The starting design is an antibody Fv set against a loop-rich face of an acyloxyacyl hydrolase from Paracoccaceae, possibly a single domain of that protein. All structures and binding effects here are computed rather than measured, and may be mistaken.

Target sequence: MWFGRLFRGLGAGLLALAATPAAAWTPASLIAPCEGDCAVSIYGGTYVENAMAKVLVTRPEFPASWDYTTDDHLIATAISREAGWLWDRHVSLEPEVGIGQRFGRQKATEVWGALFVRYHGFPWDGVVRTTVAVSTGLNWASDKTAVERDRNQNDEEGSHVLHFLAPEVTFSLPSHPGAELLFRMHHRSGIFGLINGASGGAQYATVGLRLHF

Starting design: VH: DVQLQESGPSLVKPSQTLSLTCSVTGDSIRLKWWSWIRKFPGNRLEYMGYVRPGDGAEYNPSLKSRISITRDTSKNQYYLDLNSVTTEDTATYYCANFTLDYWGQGTLVTVSA VL: DIVLTQSPATLSVTPGNSVSLSCRASQSVFIFLHWYQQKSHESPRLLIKYASTRESGIPSRFRGRGRGTRFRLSINSVETEDFGMYFCQQNLLFPFTFGGGTKLEIK

A model of the two together, with the target as the first chain:
Amino acid sequence: MWFGRLFRGLGAGLLALAATPAAAWTPASLIAPCEGDCAVSIYGGTYVENAMAKVLVTRPEFPASWDYTTDDHLIATAISREAGWLWDRHVSLEPEVGIGQRFGRQKATEVWGALFVRYHGFPWDGVVRTTVAVSTGLNWASDKTAVERDRNQNDEEGSHVLHFLAPEVTFSLPSHPGAELLFRMHHRSGIFGLINGASGGAQYATVGLRLHF
Amino acid sequence: DVQLQESGPSLVKPSQTLSLTCSVTGDSIRLKWWSWIRKFPGNRLEYMGYVRPGDGAEYNPSLKSRISITRDTSKNQYYLDLNSVTTEDTATYYCANFTLDYWGQGTLVTVSA
Amino acid sequence: DIVLTQSPATLSVTPGNSVSLSCRASQSVFIFLHWYQQKSHESPRLLIKYASTRESGIPSRFRGRGRGTRFRLSINSVETEDFGMYFCQQNLLFPFTFGGGTKLEIK
Repeated sequence: MWFGRLFRGLGAGLLALAATPAAAWTPASLIAPCEGDCAVSIYGGTYVENAMAKVLVTRPEFPASWDYTTDDHLIATAISREAGWLWDRHVSLEPEVGIGQRFGRQKATEVWGALFVRYHGFPWDGVVRTTVAVSTGLNWASDKTAVERDRNQNDEEGSHVLHFLAPEVTFSLPSHPGAELLFRMHHRSGIFGLINGASGGAQYATVGLRLHF
Repeated sequence: DVQLQESGPSLVKPSQTLSLTCSVTGDSIRLKWWSWIRKFPGNRLEYMGYVRPGDGAEYNPSLKSRISITRDTSKNQYYLDLNSVTTEDTATYYCANFTLDYWGQGTLVTVSA
Repeated sequence: DIVLTQSPATLSVTPGNSVSLSCRASQSVFIFLHWYQQKSHESPRLLIKYASTRESGIPSRFRGRGRGTRFRLSINSVETEDFGMYFCQQNLLFPFTFGGGTKLEIK
């Protein structure tokens, strides 16, 4: 009985969220001049053998204990803009487009379009401004790389297009908030086989800089 | 040499909205964070909240249902709106940068019938 | 919220003498405790940041020390221009808070 109440409450809650100021989302013009709400990012890193879901969710491990490779790297750049706010300006919605180049063991160009959801409400922001975010979107790669094929249990061929899910944390100094240090797990996978039968994925542990303009 | 200056009404009636403007000169507000602070009679200071790029803001929980801090980068100004004021909101209001090393001169706002 | 308790509430001193002001936090703020001076009809002025670092232009007679929950501001050889209110402020955790103030007045 209480599950039925949850579903009815969830449906009404979702409609109320869409109708309330706390849930209100107003698209910004993407062609308007940037007023501190645009950003450019550059980041790079190394392939991690660990499955992202395991090391971040089901069996969390410190980043120092992850299985970094020495021969599989990524460099990437991206442009993003804050397109709206939720929960009394604690959560931003941020479209991003990016391009990346794998080099070393794997050679492929990646292009993605994604929406990042970012939380800004940490109480220690007076010392070091901290945000956390996660994306959802699509990532195209120029090659169905051998690593992704080897990890794909449902389709040995893999896919050029995979889901882009990139958890991220950023830090900046309150005195210079327009420049951020970012740590991103650059990840693409098939959402449990939903994208062209691909279930495996690849992830790069990355560090970079974001500049707002 | 950043300078901040508060402006707005000195007298507001109960239940109305107190609206103040901070004009910033000597620096752009675009990429920095900006604060509002108030000092009550009896010398108690209260940090009210701040606004940041992307128009994000954080508000003191004691005020969060009544306060709004916004900005207009084209005018290089940011604003305080405090709704449903009472006589207990009588205070001197200051604008300041986020690190609180540059302050405006302050403006006294009296809330009375 | 982190409560900052300043003592004494009023401190009377003859110019030339030295004084010490206390600020106690309800929980650790590490070094993220700052000291402000406010003279009559003026805005607060930052004196000491991060517990012990003097702001540019602040005379060396002002010294801060402390870490965690207990902080002190010392003024060696108080001058007539030093009379007024002194506040401590923490910015470790939002909402940022101020102490209740110490009034430094002429004896």

Numbering runs sequentially along each chain. Heavy-chain CDR-H2 lies against target Trp85, Arg89, His90 and His120, while the neighbouring framework hydrogen-bonds to target Glu35 and Arg89. In CDR-H1, Leu31 rests on target His212 and Trp33 on target Arg129 and Pro177. In CDR-H3, Phe98 covers target Gly126 and Pro174. The light chain, mostly through CDR-L3, holds the target stretch from Pro123 to Val127. This design is the first incumbent, the best so far, on which mutations are made and against which they are judged.

## Round 1: heavy-chain 54

For binding to the target, heavy-chain p.Gly54Arg is predicted to be neutral. Arginine keeps glycine's backbone hydrogen bond to target Trp85, and adds a salt bridge with target Asp37 and a hydrogen bond to the target Glu82 backbone. It also approaches target Arg81, whose like charge may cancel the gain. Glycine stays.

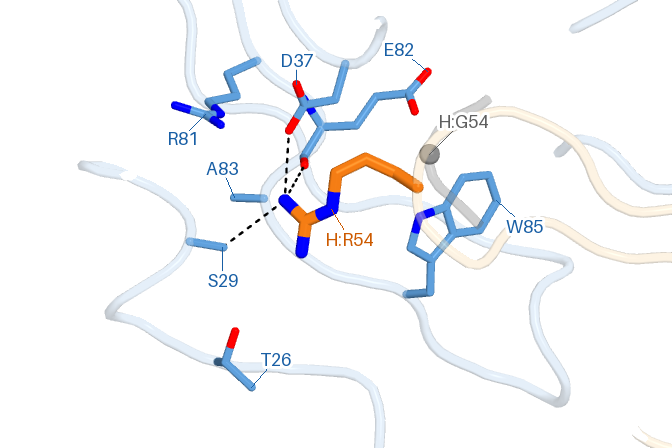
Heavy-chain p.Gly54Arg near target Asp37, Arg81, Glu82 and Trp85, with the old side chain gray, the new one orange and target residues blue. Only one of the repeated predictions is pictured each time, with dashes for its possible hydrogen bonds; the text goes by what most predictions agree on, which may be fewer bonds.

## Round 2: heavy-chain 33 and 56

Heavy-chain p.Trp33Glu with p.Gly56Asn likely makes a much looser binder than the incumbent. Glu33 trades aromatic packing on target Arg129 for a salt bridge, and Asn56 gains contacts with target Trp85 and Arg89. Heavy-chain Arg52, however, leaves target Arg89 and His120 and pairs with target Asp125. The lost ring or this rearrangement could be responsible, and both mutations are dropped.

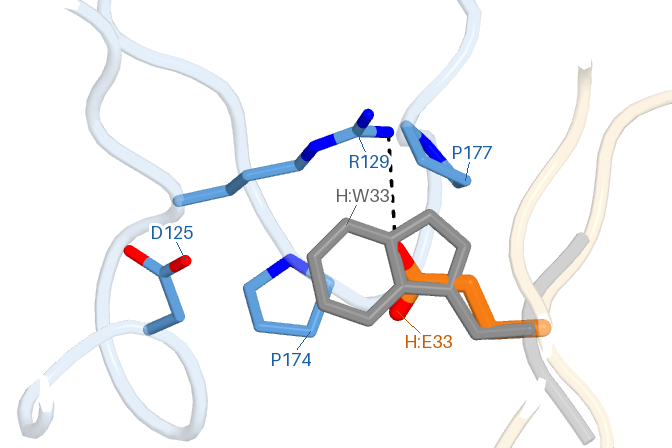
Heavy-chain p.Trp33Glu with target Arg129 and Pro177.

## Round 3: light-chain 92 and 93

The prediction for light-chain p.Leu92Arg with p.Leu93Pro is a major setback. In the incumbent, Leu93 packs against target Pro123 and Trp124, which Leu92 only grazes. The variant cannot be placed reliably, so its contacts are unknown. Proline's restricted backbone or the added charge might disturb CDR-L3. Both leucines remain.

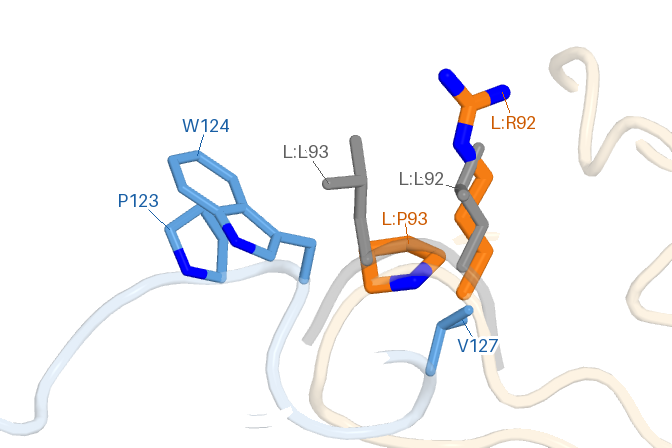
Light-chain p.Leu92Arg and p.Leu93Pro beside target Pro123, Trp124 and Val127.

## Round 4: heavy-chain 33 and 55

Heavy-chain p.Trp33Phe with p.Asp55Arg is predicted to benefit binding. The smaller ring still covers target Arg129 and Pro177. Arg55 keeps the backbone hydrogen bond to target Arg89 and now lies against target Trp85, plausibly a good fit because arginine's flat, charged end suits aromatic rings. Heavy-chain Pro53 gains packing on target Pro177, while heavy-chain Gly54 loses its bond to target Trp85. Neither mutation can be credited alone, and both enter the new incumbent.

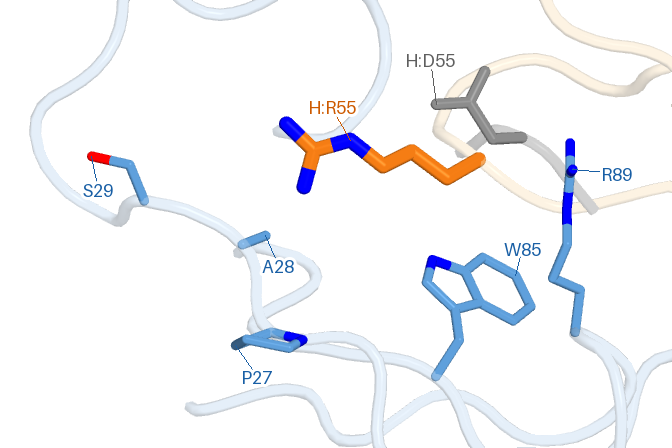
Heavy-chain p.Asp55Arg with target Trp85 and Arg89.

## Round 5: heavy-chain 33 and 54

Heavy-chain p.Phe33Tyr with p.Gly54Asn likely loosens binding relative to the incumbent. Tyr33 keeps the ring contacts and hydrogen-bonds to target Arg129. Asn54 bonds to target Glu82 and Trp85, and heavy-chain Tyr50 to target Asp125. These gains do not explain the decline, though polar groups must shed water to make such bonds and may not recover that cost. Neither mutation is kept.

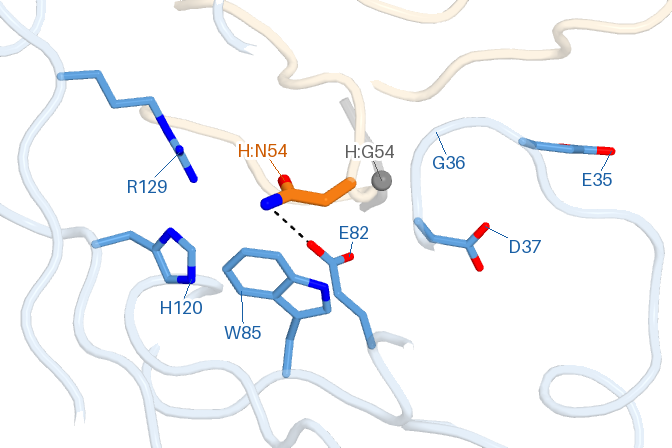
Heavy-chain p.Gly54Asn near target Glu82 and Trp85.

## Round 6: heavy-chain 53

In summary, heavy-chain p.Pro53Asn is a predicted improvement. Proline's packing on target Pro177 gives way to a hydrogen bond with the target Gly36 backbone. In CDR-H3, Phe98 gains contact with target Asp125, and Thr99 with target Pro174 and Ser175. Replacing rigid proline with a hydrogen-bond donor may let the heavy chain settle more closely. Asn53 joins the incumbent.

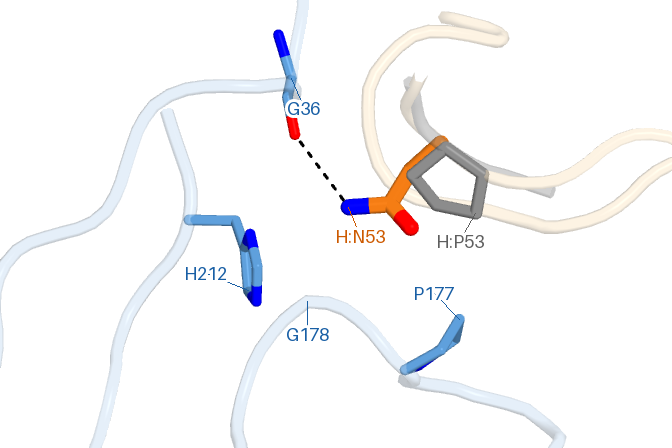
Heavy-chain p.Pro53Asn with target Gly36 and Pro177.

## Round 7: heavy-chain 30 and 54

For binding, heavy-chain p.Arg30Ala with p.Gly54Arg is modelled as detrimental. Alanine is too short to keep Arg30's hydrogen bond to the target Cys34 backbone or its packing on target Glu35. Arg54 forms a salt bridge with that glutamate but again nears target Arg81, and heavy-chain Asn53 loses its bond to target Gly36. Arg54 was neutral earlier, which casts suspicion on Ala30, but the surroundings have since changed. Both are discarded.

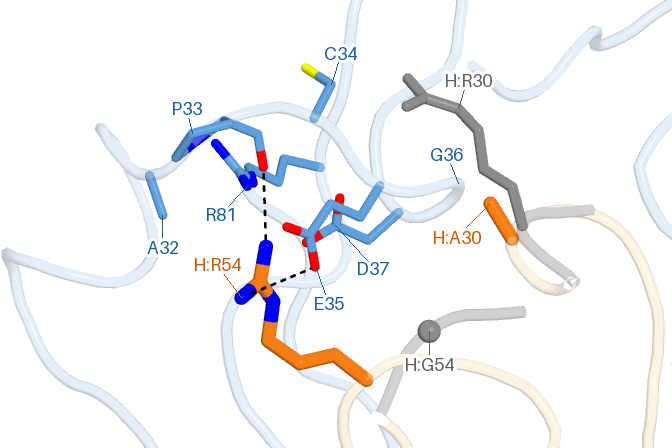
Heavy-chain p.Arg30Ala and p.Gly54Arg near target Cys34, Glu35 and Arg81.

## Round 8: light-chain 96

Light-chain p.Phe96Tyr likely leaves binding neither tighter nor looser. Both rings rest on target Gly126, and tyrosine adds a hydrogen bond to its backbone, perhaps worth no more than the bond to water it replaces. Phenylalanine stays.

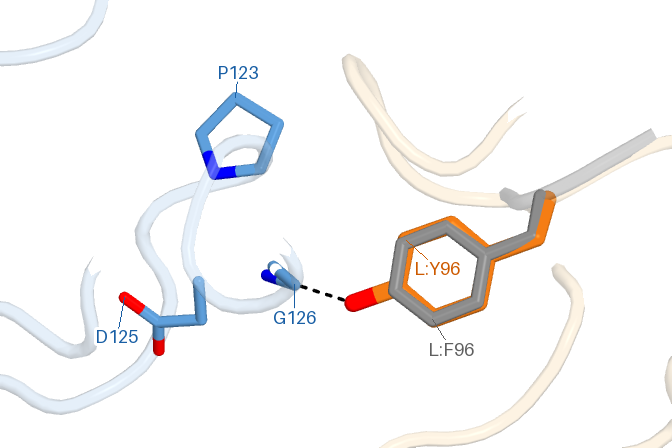
Light-chain p.Phe96Tyr beside target Gly126.

## Round 9: heavy-chain 52 and 59

The computed verdict on heavy-chain p.Arg52Tyr with p.Tyr59Asp is a large setback. Arg52 bonds to the backbones of target Arg89 and His120, whereas Tyr52 simply leans on target Pro177. The short Asp59 loses tyrosine's bond to target Arg89. The Fv shifts, gaining some packing elsewhere but breaking the bonds from heavy-chain Arg55 and Glu58 to target Arg89 and His90. This network probably anchors the pose, and the incumbent stands.

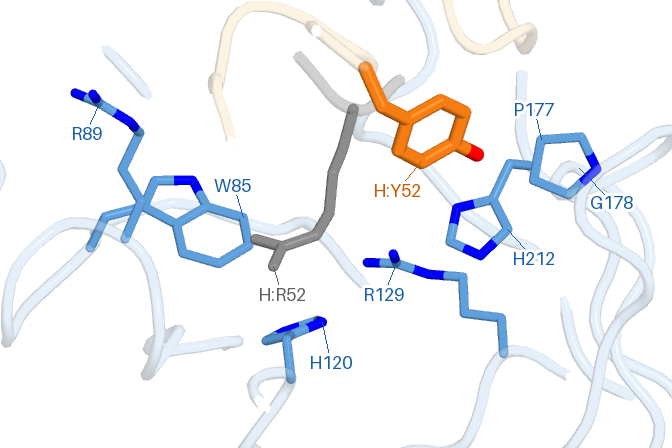
Heavy-chain p.Arg52Tyr among target Arg89, His120 and Pro177.

## Round 10: heavy-chain 31 and 54

Heavy-chain p.Leu31Arg with p.Gly54Leu is predicted to be strongly detrimental to binding. Arg31 only brushes target His212, where leucine sits snugly. Leu54 puts a nonpolar group against the acidic target Glu35, and heavy-chain Asn53 switches from target Gly36 to Glu82. Either mismatch could matter, and neither mutation is retained.

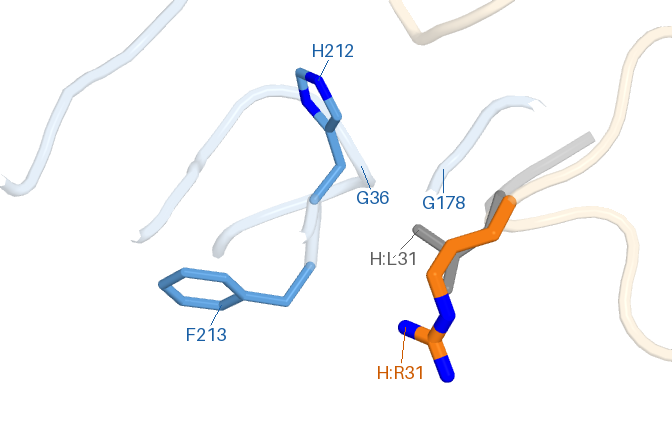
Heavy-chain p.Leu31Arg near target His212 and Phe213.

## Round 11: heavy-chain 50 and light-chain 93

Heavy-chain p.Tyr50Gly with light-chain p.Leu93His likely makes a looser binder. His93 gives up most of leucine's contact with target Pro123. Tyr50 hardly reaches the target, yet in this variant heavy-chain Arg52, Glu58 and Phe98 lose contacts with target His120, His90 and Asp125 respectively. Its ring may brace these residues, although the two mutations' effects cannot be separated. The incumbent holds.

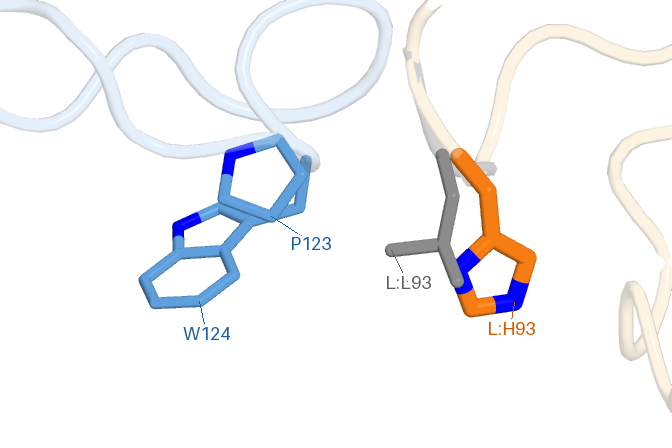
Light-chain p.Leu93His beside target Pro123 and Trp124.

## Round 12: heavy-chain 59 and light-chain 94

Heavy-chain p.Tyr59Glu with light-chain p.Phe94Met amounts to a neutral change in predicted binding. Glu59 replaces a hydrogen bond to target Arg89 with a salt bridge. Met94 preserves both the packing on target Pro123 and the backbone hydrogen bond to it. Each seems to do its predecessor's job, and neither is adopted.

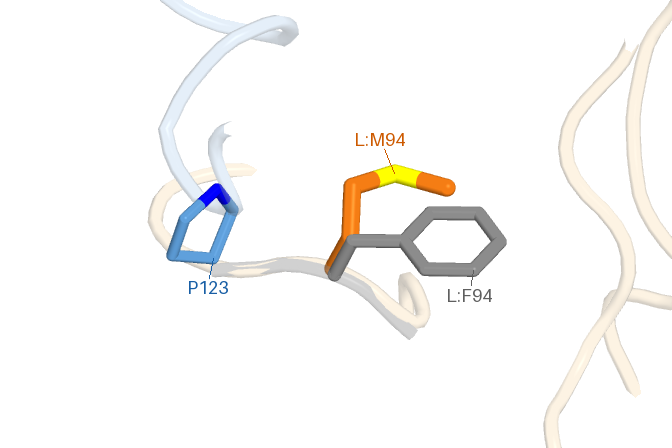
Light-chain p.Phe94Met against target Pro123.

## Round 13: heavy-chain 57 and light-chain 96

For binding, heavy-chain p.Ala57Gly with light-chain p.Phe96Tyr is expected to be neutral. Tyr96 again bonds to the target Gly126 backbone. Gly57 loses alanine's packing on target Arg89, but heavy-chain Tyr59 moves against that arginine and heavy-chain Leu31 reaches target Phe213. Since Tyr96 alone was neutral, alanine's methyl group appears dispensable. The incumbent is unchanged.

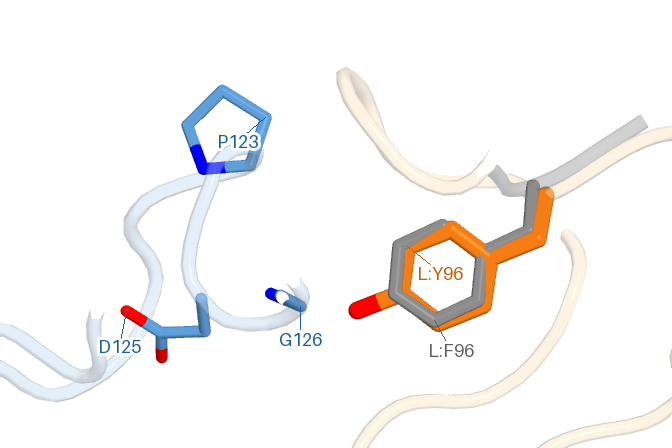
Light-chain p.Phe96Tyr with target Pro123, Asp125 and Gly126.

## Round 14: heavy-chain 30 and 98

Heavy-chain p.Arg30Pro with p.Phe98Val likely makes binding far looser. No trustworthy arrangement of the complex emerges, so explanations are tentative. Proline cannot donate Arg30's hydrogen bond to target Cys34, and valine is probably too small to span target Asp125, Gly126 and Pro174 as phenylalanine does. Both are dropped.

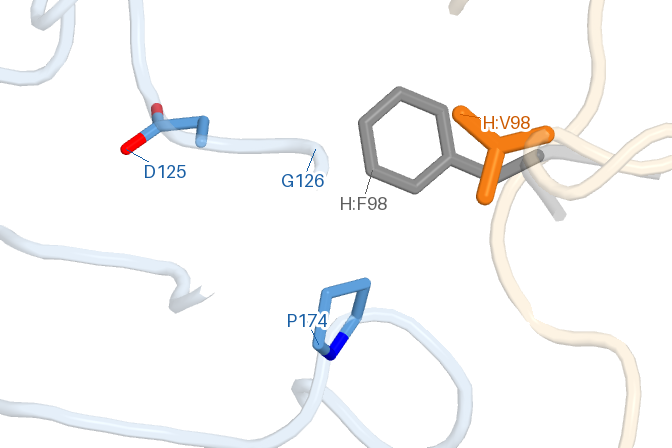
Heavy-chain p.Phe98Val, laid onto the incumbent's pose, with target Asp125, Gly126 and Pro174.

## Round 15: heavy-chain 31 and 56

The prediction for heavy-chain p.Leu31Gln with p.Gly56Lys is a severe setback. Polar Gln31 makes only glancing contact with target His212. Lys56 lies against target Trp85 and Arg89, but heavy-chain Arg52 loses its Arg89 bond and His120 packing on the target and turns to target Glu82. The same losses accompanied Asn56, suggesting that a side chain here displaces Arg52. Leucine and glycine remain.

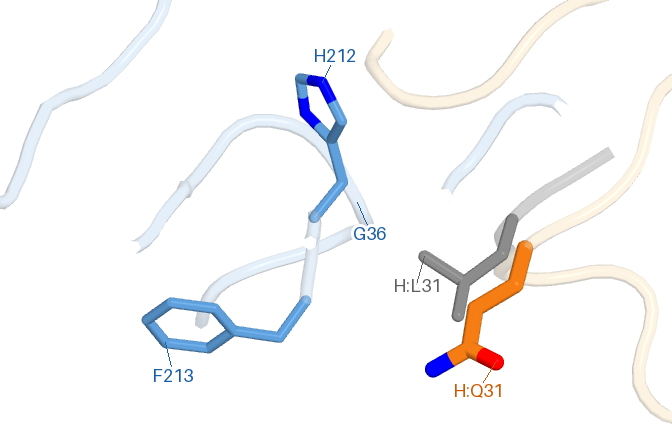
Heavy-chain p.Leu31Gln near target His212 and Phe213.

## Round 16: heavy-chain 50

For target binding, heavy-chain p.Tyr50His is computed to be neutral. Tyrosine's faint contact with target Asp125 disappears, but the neighbouring contacts lost in the Gly50 variant survive. A smaller ring may provide enough support. Tyrosine stays.

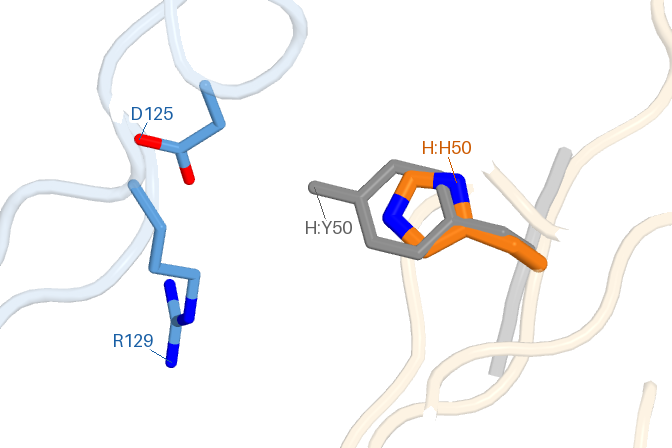
Heavy-chain p.Tyr50His near target Asp125 and Arg129.

## Round 17: heavy-chain 30

Heavy-chain p.Arg30Lys likely leaves the binder about as tight as the incumbent. Lysine keeps the hydrogen bond to the target Cys34 backbone and the packing on target Glu35, and also touches target Gly36. Either long, positive side chain seems to serve, and arginine is retained.

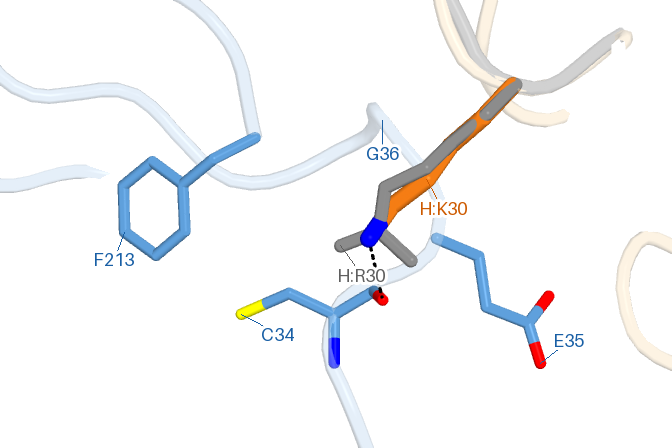
Heavy-chain p.Arg30Lys beside target Cys34, Glu35 and Gly36.

## The resulting design

The best design is the incumbent from round 6, carrying heavy-chain p.Trp33Phe, p.Pro53Asn and p.Asp55Arg. It is predicted to bind far better than the starting design, with a confidently modelled interface.

Final design: VH: DVQLQESGPSLVKPSQTLSLTCSVTGDSIRLKFWSWIRKFPGNRLEYMGYVRNGRGAEYNPSLKSRISITRDTSKNQYYLDLNSVTTEDTATYYCANFTLDYWGQGTLVTVSA VL: DIVLTQSPATLSVTPGNSVSLSCRASQSVFIFLHWYQQKSHESPRLLIKYASTRESGIPSRFRGRGRGTRFRLSINSVETEDFGMYFCQQNLLFPFTFGGGTKLEIK

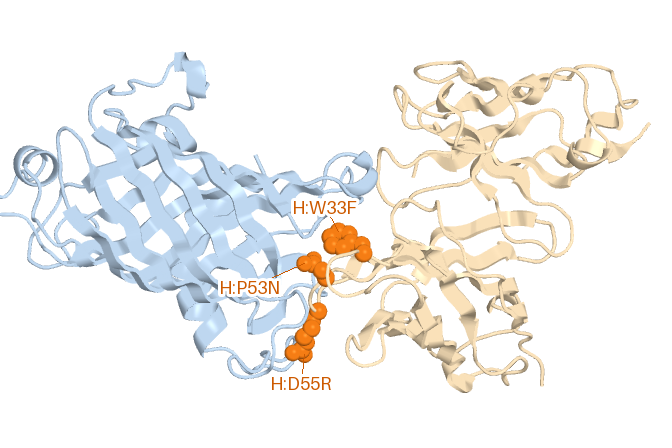
The whole final complex, with the target pale blue, the binder pale orange and side chains that differ from the start as orange spheres.

## What this target wants

The predictions favor an intact CDR-H2 network around target Arg89, His90 and His120, built from heavy-chain Arg52, Arg55, Glu58 and a tyrosine or glutamate at 59, with glycine left at 56. Along the target loop from Cys34 to Gly36, they favor arginine or lysine at heavy-chain 30 and asparagine at 53, beside the framework bonds from Arg71 and Thr73. Nothing tried at heavy-chain 54 improves on glycine.

Elsewhere the predictions favor nonpolar packing: heavy-chain Leu31 on target His212, Phe33 on target Arg129 and Pro177, and Phe98 on target Gly126 and Pro174, perhaps supported by a ring at heavy-chain 50. On the light chain, Leu93 and phenylalanine or methionine at 94 suit target Pro123, and phenylalanine or tyrosine at 96 suits target Gly126.

They disfavor displacing heavy-chain Arg52, putting polar side chains at heavy-chain 31 or 33 or light-chain 93, and introducing proline at heavy-chain 30 or light-chain 93, though all these warnings come from paired mutations. An extra hydrogen bond or salt bridge often brings no predicted gain, so it is best judged together with what happens to the contacts around it.